Mutational analysis of an antibody Fv against a DUF302 domain-containing protein

The target is the DUF302 domain-containing protein of Variovorax sp. WS11: MRAMRPFILGAAALLTACASTSTVRPVSGAKFETVCIERNADVYVEDLLPAIEDAFRRNGIATRVFDTSPAPCPYRVTYAASRRWDLKPFMSDARISLYHDRELVGEATYALPSGVFGGGGINPDKWRGASFKIDPILDKMLASLKSPG

The starting Fv, numbered sequentially along each chain, is: VH: DVQLQESGPSLVKPSQTLSLTCSVTGDSDPRDAYSWIRKFPGNRLEYMGYVSSGGNAVYNPSLKSRISITRDTSKNQYYLDLNSVTTEDTATYYCANMDTFYWGQGTLVTVSA VL: DIVLTQSPATLSVTPGNSVSLSCRASQSIYKYLHWYQQKSHESPRLLIKYATKLESGIPSRFSGSGSGTDFTLSINSVETEDFGMYFCQQDYNSLFTFGGGTKLEIK

Predicted structure:
């Protein structure tokens, strides 16, 4: 009876409904030194591309941004994100995908809550920049590539 | 697919409050902000304000003393209240999602005695 | 407030000719400028977003250019369905604003 405290469960459910969500598919396959990042003109979160570049470079991987197909190297990064308004703009979601040729080999996603009570609502980190939101998940996605320090 | 539809009275008397509802149906994203815009006779558009997913509102300063924009998340409805209207408030009123650039059909509201 | 000034107020054109519509911002709004068309008794229709990006389903005769304070909507070979009002709108900051509009009419 005491171990199943309904009020505590209710409070935990509310906190879960307000929290951002993330998914990480860690990179599979061989180690690589360079990625080619496809610039996405439909992303209006200005600090996202620099944050992606910094994250790869921090993990020992050089980056090359390109504007037109085909990709200039075999490891290609794509990204998408949404810019929304609440007093000032914020990034509500992002997806960063890593391909070897045409095969998806890694992915990281970030999203503010989108349920009935969410809508980006009371998450305290709502207005934090792109690097704050994606650095943890990109570090996890790339963790398997960490070599011998 | 998302649809926006304005509803409310088509005729309001001066000094009364104009109240409109925007009903949003379909696969909407609750993280979006929703706006009210009006078109005056003479084809001038005025941005009135928005309400965000967090319930925060931003208003055109020219309307700030008279306007309220609110939402009911459970009904997926967005509301405009404009107090103390005059004949100069006669316009076609639109709700819009300015994150996705989709607009409702608009509703004409005439303010006259 | 960020004021958007559109010119000319009215532009008369013979179908088949090309035109340019101007929108000038009172301060730099970078690329955060959108163009709409509004025909009589219709809702505004998005043509160009973020100064230069043609919206899906809009004919390629429409194009946008500019950044900062000076923006242009161009219509190559105007067609009869193009007549109506054209508005620019900015979302650089949280107080969005529209320009005063340009009426495109048959000459």
């Amino acid at each position: 009876m005491r171990a199943m405290r309904p009020f505590i469960l209710g409070a935990a459910a509310l906190l879960t409904a307000c929290a951002s969500t993330s998914t990480v598919r860690p990179v599979s396959g061989a180690k690589f030194e360079t990625v080619c990042i496809e610039r996405n003109a439909d992303v209006y979160v200005e600090d996202l591309l620099p944050a992606i570049e910094d994250a790869f470079r921090r993990n020992g991987i050089a980056t090359r941004v390109f504007d037109t197909s085909p990709a200039p190297c075999p490891y290609r990064v794509t990204y998408a994100a949404s810019r929304r308004w609440d007093l000032k703009p914020f990034m509500s979601d992002a997806r960063i995908s890593l391909y070897h040729d045409r095969e998806l080999v890694g992915e990281a996603t970030y999203a503010l809550p989108s349920g009935v009570f969410g809508g980006g609502g009371i998450n305290p980190d709502k207005w934090r920049g792109a690097s704050f939101k994606i650095d943890p998940i990109l570090d996890k996605m790339l963790a398997s590539l960490k070599s011998p320090g | 697919d998302v649809q926006l539809q304005e509803s409310g009275p088509s005729l309001v008397k001066p000094s009364q409050t104009l109240s409109l509802t925007c009903s949003v149906t379909g696969d909407s994203d609750p993280r979006d902000a929703y706006s009210w815009i009006r078109k005056f006779p003479g084809n001038r558009l005025e941005y009135m304000g928005y309400v965000s997913s967090g319930g925060n509102a931003v208003y055109n300063p020219s309307l700030k003393s008279r306007i309220s924009i609110t939402r009911d998340t459970s009904k997926n409805q967005y509301y405009l209240d404009l107090n103390s209207v005059t004949t100069e408030d006669t316009a076609t009123y639109y709700c819009a999602n300015m994150d996705t650039f989709y607009w409702g059909q608009g509703t004409l509201v005439t303010v006259s005695a | 407030d960020i004021v958007l000034t559109q010119s000319p107020a009215t532009l008369s054109v013979t179908p088949g000719n090309s035109v340019s519509l101007s929108c000038r911002a009172s301060q730099s709004i970078y690329k955060y400028l959108h163009w709409y068309q509004q025909k009589s008794h219709e809702s505004p229709r998005l043509l160009i977003k973020y100064a230069t990006k043609l919206e899906s389903g809009i004919p390629s005769r429409f194009s946008g250019s500019g950044s900062g304070t000076d923006f242009t909507l161009s219509i190559n070979s105007v067609e009869t369905e193009d007549f109506g009002m054209y508005f620019c709108q900015q979302d650089y900051n949280s107080l969005f604003t529209f320009g005063g509009g340009t009426k495109l009419e048959i000459k």

All structures and effects described here are predictions from a structural model and have not been verified by measurement.

The first variant combines light-chain Ser94→Gln and Phe96→Leu in CDR-L3. Both original residues lie against target Trp85, and Ser94 also contacts Leu87 and hydrogen-bonds to its backbone. The pair is predicted to be strongly unfavorable for binding, and the starting design remains the baseline. The variant cannot be placed reliably on the target. Losing an aromatic partner for Trp85 or crowding Leu87 could each be responsible.

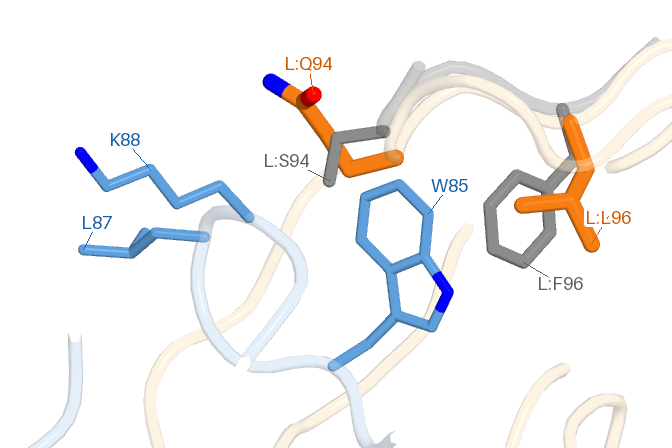
Light-chain Ser94→Gln and Phe96→Leu beside target Trp85, Leu87 and Lys88, with old side chains in gray, new ones in orange and target residues in blue. Dashes in these pictures mark polar contacts in a single prediction; the text follows the consensus of the predictions, so the two can differ.

Heavy-chain Ser52→Asn is next paired with light-chain Phe96→Met. Ser52, in CDR-H2, hydrogen-bonds to target Asp86, while Phe96 meets Trp85. Owing to these mutations, the modelled complex weakens, and neither is kept. Again no dependable binding geometry emerges. The shared loss of Phe96 suggests that its ring matters, although it is never replaced alone.

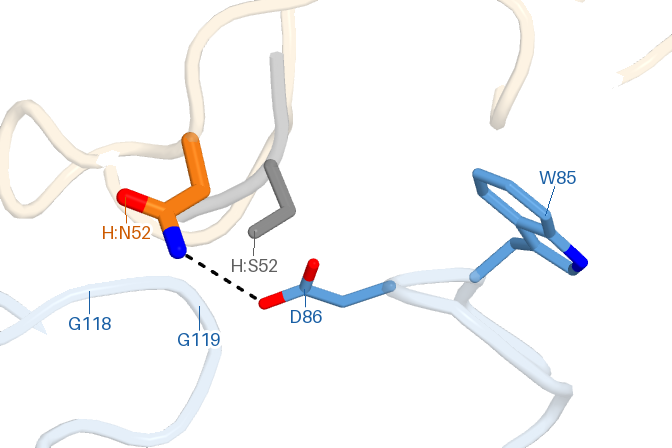
Heavy-chain Ser52→Asn with target Trp85, Asp86, Gly118 and Gly119.

Another variant carries light-chain Tyr30→His, Tyr32→Phe and Leu95→Ser. Of the original residues, only Tyr32 in CDR-L1 steadily engages the target, hydrogen-bonding to Glu46 and resting against Arg83. What the set produces is tighter predicted binding, and it becomes the baseline. His30 takes over the hydrogen bond to Glu46, Phe32 lies against Glu46 and Arg83, and Ser95 makes no lasting contact. Light-chain Lys31 loses its salt bridge to Glu46. Dividing polar and packing roles between neighbors may suit this site, but no single mutation can be credited.

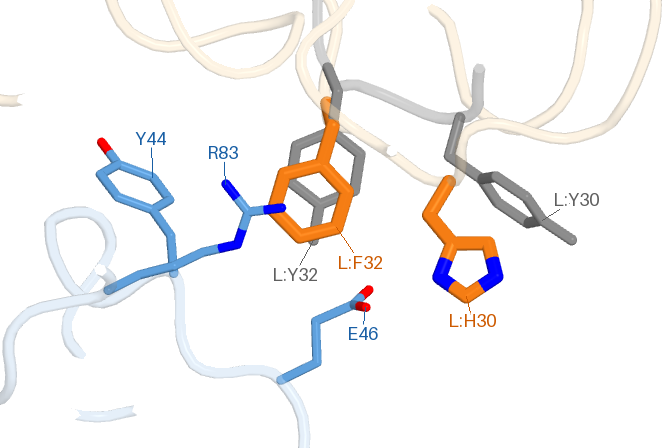
Light-chain Tyr32→Phe and Tyr30→His with target Tyr44, Glu46 and Arg83.

Heavy-chain Pro30→Ala and light-chain Tyr50→Arg alter a CDR-H1 contact with target Ser114 and a CDR-L2 contact with target Tyr44. In predicted standing, this pair roughly matches the baseline and is not adopted. Ala30 only grazes the Ser114 loop, whereas Arg50 stays against Tyr44 and hydrogen-bonds to the backbone of Val43. The long arginine side chain may stand in for the ring, or the two changes may offset each other.

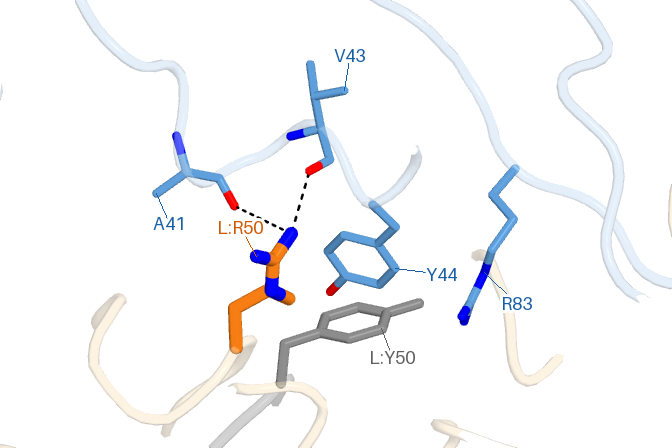
Light-chain Tyr50→Arg with target Ala41, Val43, Tyr44 and Arg83.

Light-chain Asp91→Asn and Asn93→Asp together move a negative charge along CDR-L3. Asp91 forms a salt bridge and a backbone hydrogen bond with target Arg83, while Asn93 only brushes Trp85. Should the binder carry both mutations, its affinity is expected to rise, so this variant becomes the baseline. Asn91 gives up the salt bridge but keeps the backbone bond, and Asp93 remains peripheral. Heavy-chain Asp99 gains a hydrogen bond to Trp85, and light-chain Ser94 regains its bond to the Leu87 backbone. The benefit may therefore come from better seating of the surrounding loops.

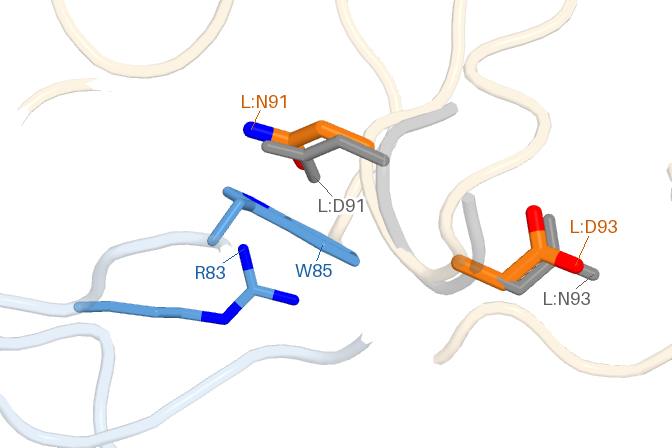
Light-chain Asp91→Asn and Asn93→Asp with target Arg83 and Trp85.

Between these positions, light-chain Tyr92→Arg replaces a ring that makes only glancing contact with target Arg83 and Trp85. In the model, the variant looks like a much worse binder than the baseline and is discarded. Arg92 forms a salt bridge with Glu46 and a backbone hydrogen bond to Arg83, but light-chain His30 no longer rests against Glu46 and Ser94 loses its bond to Leu87. The new ion pair seems to disturb existing contacts, and a positive charge near Arg83 may add to the cost.

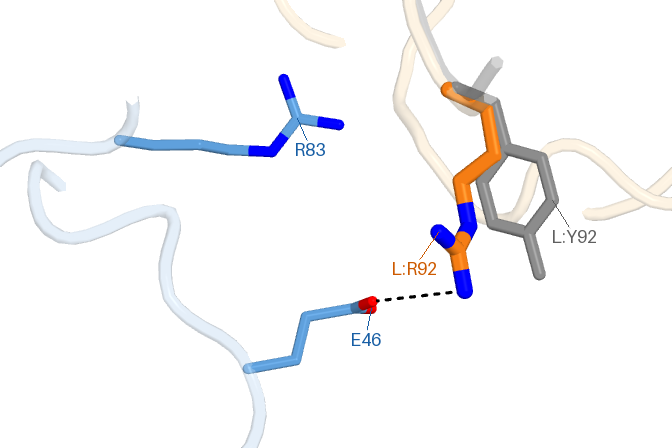
Light-chain Tyr92→Arg with target Glu46 and Arg83.

Heavy-chain Arg31→Asp reverses a charge in CDR-H1. Arg31 forms a salt bridge with target Asp93 and contacts Ser114, but also sits against the like-charged Arg84. The mutation is predicted to be favorable for binding and enters the baseline. Asp31 stays against Arg84 and Ser114 and hydrogen-bonds to the backbone of Gly115. Relief of the repulsion probably outweighs the lost salt bridge. Across the interface, light-chain Lys53 also gains hydrogen bonds to target Tyr44 and the Ala41 backbone.

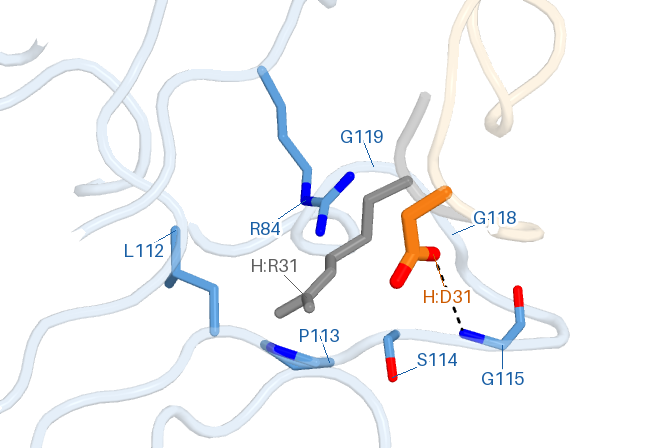
Heavy-chain Arg31→Asp with target Arg84, Leu112, Ser114, Gly115 and Gly119.

Light-chain Phe32→Leu exchanges a ring that now spans target Tyr44, Glu46 and Arg83 for a branched aliphatic group. Owing to this mutation, the complex is predicted to weaken, and Phe32 stays. Leu32 still reaches Tyr44 and Arg83 but not Glu46, and light-chain His30 loses its hydrogen bond to that glutamate. A broad, flat ring appears to hold this patch together better.

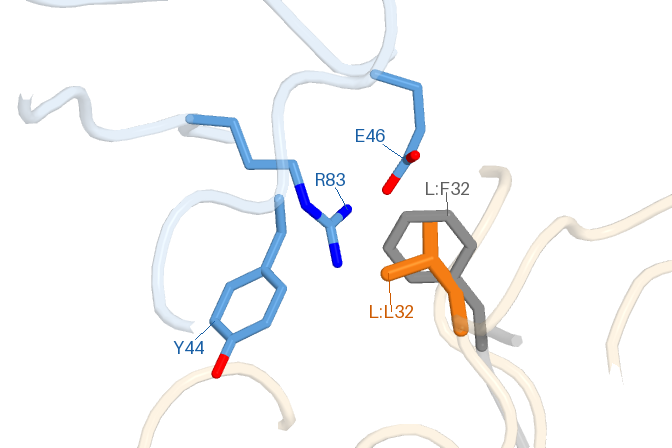
Light-chain Phe32→Leu with target Tyr44, Glu46 and Arg83.

In CDR-H2, heavy-chain Ser53→Pro replaces a residue that touches target Gly118 and hydrogen-bonds to the Gly119 backbone. What it produces is essentially unaltered binding in the model, and the baseline stands. Pro53 cannot donate a hydrogen bond but lies against both glycines. Close fit to this exposed backbone apparently serves about as well as the polar contact.

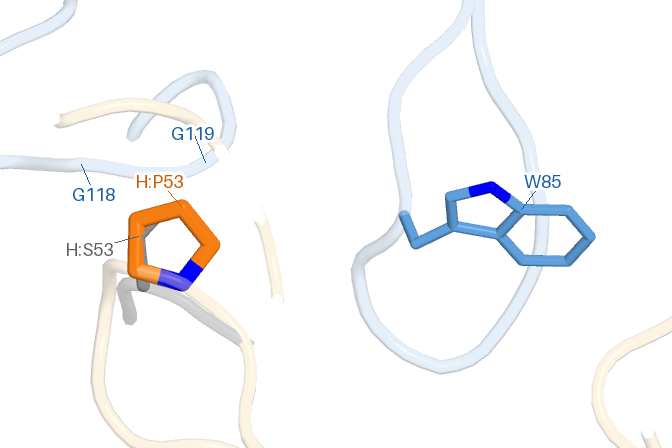
Heavy-chain Ser53→Pro with target Trp85, Gly118 and Gly119.

Light-chain Tyr50→Ile returns to the ring that rests against target Tyr44. This substitution is predicted to underperform the baseline and is set aside. Ile50 still touches Tyr44, but nearby light-chain Lys53 loses its hold on Ala41 and its hydrogen bond to Tyr44. Since arginine is tolerated here in a paired variant, the position may need a long or planar side chain rather than hydrophobicity alone.

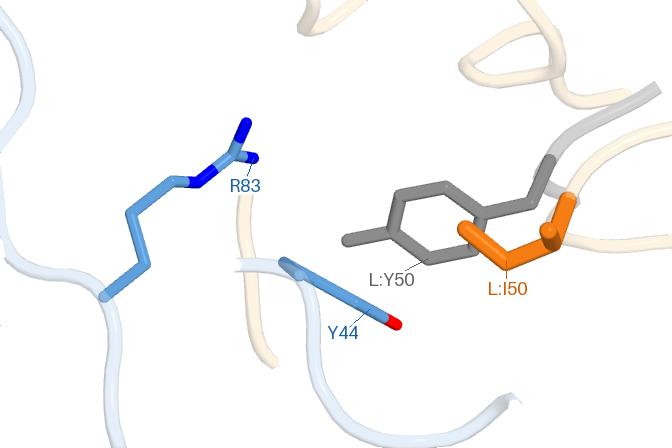
Light-chain Tyr50→Ile with target Tyr44 and Arg83.

Heavy-chain Asp31→Leu and light-chain His30→Arg are then combined. Asp31 contacts target Arg84, Ser114 and the Gly115 backbone, while His30 hydrogen-bonds to Glu46. Should the binder carry this pair, its computed affinity falls sharply, so both original residues stay. Leu31 touches Ser114 and Gly119 but leaves Arg84 and forfeits the backbone bond. Arg30 forms a salt bridge with Glu46, while light-chain Lys53 and Asn91 lose hydrogen bonds. Removing the acid near Arg84 is a plausible cause, though the arginine may also contribute.

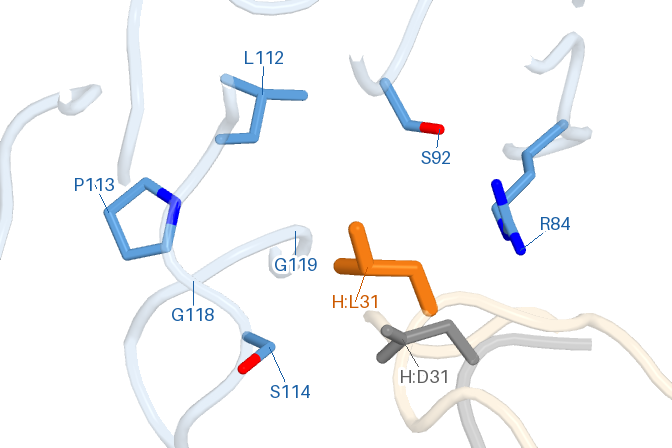
Heavy-chain Asp31→Leu with target Arg84, Ser92, Leu112, Ser114 and Gly119.

Heavy-chain Asn56→Arg is tested with light-chain His30→Lys and Tyr50→Val. Asn56, in CDR-H2, hydrogen-bonds to target Asp86 and touches Leu87, while His30 engages Glu46 and Tyr50 meets Tyr44. This variant looks like a far worse binder than the baseline in the prediction and is dropped. Arg56 pairs with Asp86 but approaches the positive target Lys126, and Lys30 touches Glu46 without hydrogen-bonding to it. Val50 keeps contact with Tyr44, yet light-chain Lys53 loses the same interactions as with isoleucine. Any of these changes may share in the decline.

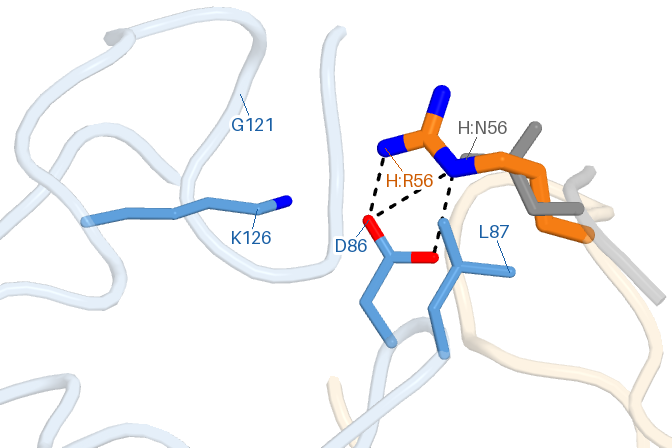
Heavy-chain Asn56→Arg with target Asp86, Leu87, Gly121 and Lys126.

Heavy-chain Ser52→Arg, made alone, replaces the small hydroxyl side chain bonded to target Asp86. It is predicted to be highly unfavorable for binding and is not retained. Arg52 gains a salt bridge to Asp86 and hydrogen bonds to the Trp85 and Gly118 backbones, but it too comes close to Lys126. Heavy-chain Ser53 loses its bond to Gly119, Asn56 leaves Leu87, and Asp99 loses its salt bridge to Arg83. Bulk and repulsion probably outweigh the gains, and a preference for small size would also fit the earlier asparagine variant.

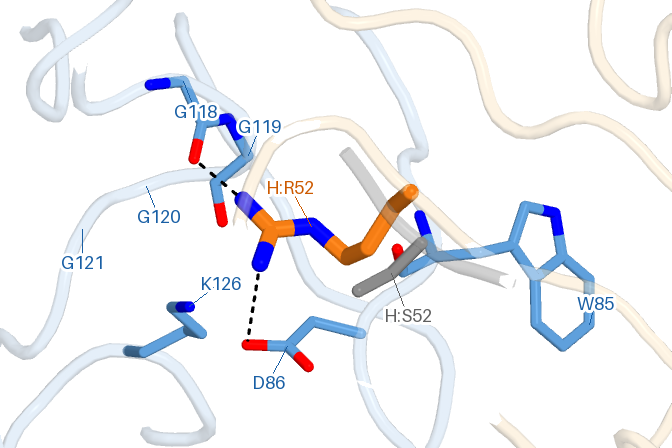
Heavy-chain Ser52→Arg with target Trp85, Asp86, Gly118 and Lys126.

Heavy-chain Val58→Thr accompanies light-chain Tyr92→His. Val58 lies against target Leu87, and Tyr92 skims Arg83, Trp85 and Pro89. Owing to these mutations, the computed complex weakens, leaving the baseline unchanged. The more polar Thr58 scarcely reaches Leu87. His92 makes a backbone hydrogen bond to Arg83, but light-chain Asn91 loses a bond to that residue and Ser94 loses its bond to Leu87. Ser94 is affected in the same way by Arg92, which suggests that Tyr92 helps to shape CDR-L3.

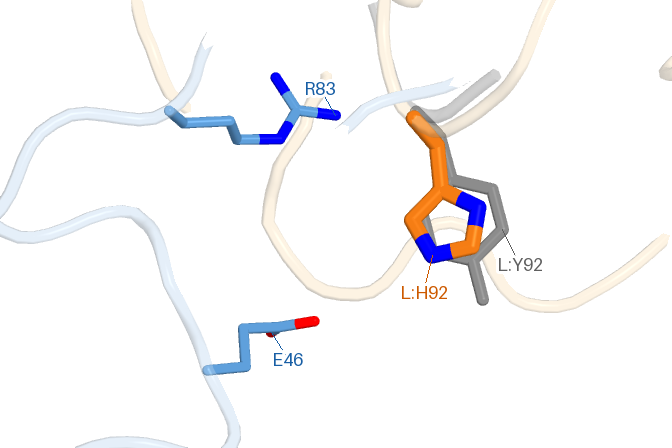
Light-chain Tyr92→His with target Glu46 and Arg83.

Heavy-chain Tyr50→Glu is combined with light-chain His30→Lys and Lys53→Tyr. This tyrosine, in CDR-H2, lies against target Trp85 and hydrogen-bonds to the Leu87 backbone. His30 binds Glu46, and Lys53 engages Ala41 and Tyr44 and forms a salt bridge with Asp42. What the set produces is much weaker predicted binding, and it is not carried forward. The model finds no reliable arrangement for the complex, so contacts cannot explain the result, although the mutations remove both an aromatic partner of Trp85 and the counter-charge for Asp42.

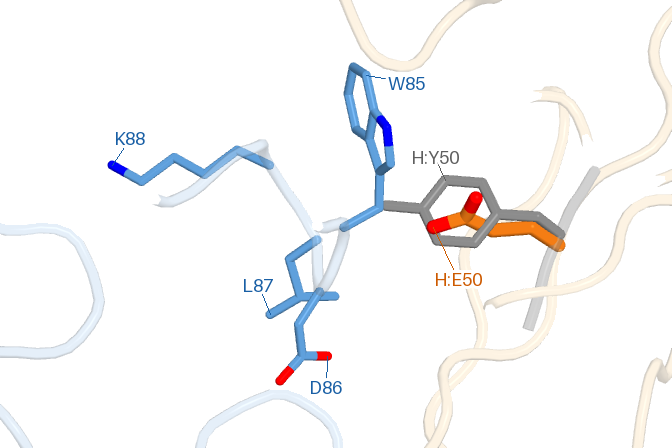
Heavy-chain Tyr50→Glu, with the variant laid onto the earlier design's pose, beside target Trp85, Asp86, Leu87 and Lys88.

The best design overall carries heavy-chain Arg31→Asp and light-chain Tyr30→His, Tyr32→Phe, Asp91→Asn, Asn93→Asp and Leu95→Ser. Its interface is modelled with confidence, and it is predicted to bind far better than the starting Fv. Its sequence is: VH: DVQLQESGPSLVKPSQTLSLTCSVTGDSDPDDAYSWIRKFPGNRLEYMGYVSSGGNAVYNPSLKSRISITRDTSKNQYYLDLNSVTTEDTATYYCANMDTFYWGQGTLVTVSA VL: DIVLTQSPATLSVTPGNSVSLSCRASQSIHKFLHWYQQKSHESPRLLIKYATKLESGIPSRFSGSGSGTDFTLSINSVETEDFGMYFCQQNYDSSFTFGGGTKLEIK

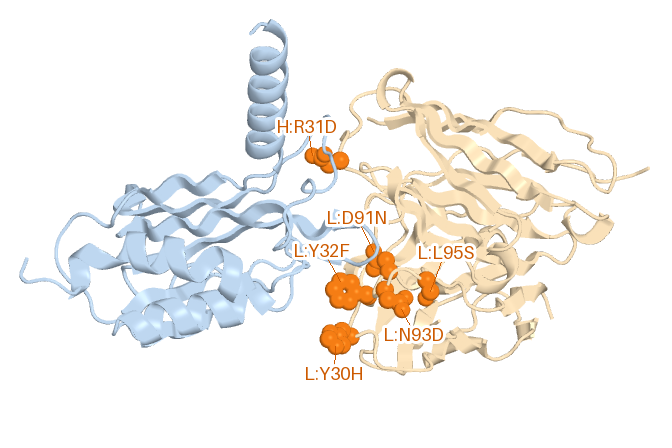
The whole final complex, with the target in pale blue, the binder in pale orange and side chains that differ from the start as orange spheres.

The predictions favor a binder centered on the target segment from Arg83 to Leu87. Around Arg84 they favor acidic residues at heavy-chain positions 29, 31 and 32, while Arg83 is met by heavy-chain Asp99 and a neutral light-chain Asn91. Trp85 appears to want aromatic partners, heavy-chain Tyr50 and light-chain Phe96, although the evidence comes from combined mutations. Asp86 and Leu87 are best served by compact polar residues, heavy-chain Ser52 and Asn56 and light-chain Ser94, with heavy-chain Val58 as a nonpolar contact. On the target's Ala41 to Glu46 loop, the favored light-chain arrangement is histidine at 30, an aromatic ring at 32, tyrosine or possibly arginine at 50, and lysine at 53. Heavy-chain position 53 accepts serine or proline.

The predictions disfavor replacing the rings at light-chain positions 32 and 50 with branched aliphatic groups, disturbing light-chain Tyr92, and placing positive charge near target Arg84 or Lys126. Every variant that adds an arginine to pair with target Glu46 or Asp86 is predicted to bind far worse, so a new salt bridge should be judged by its surroundings and by the contacts it displaces.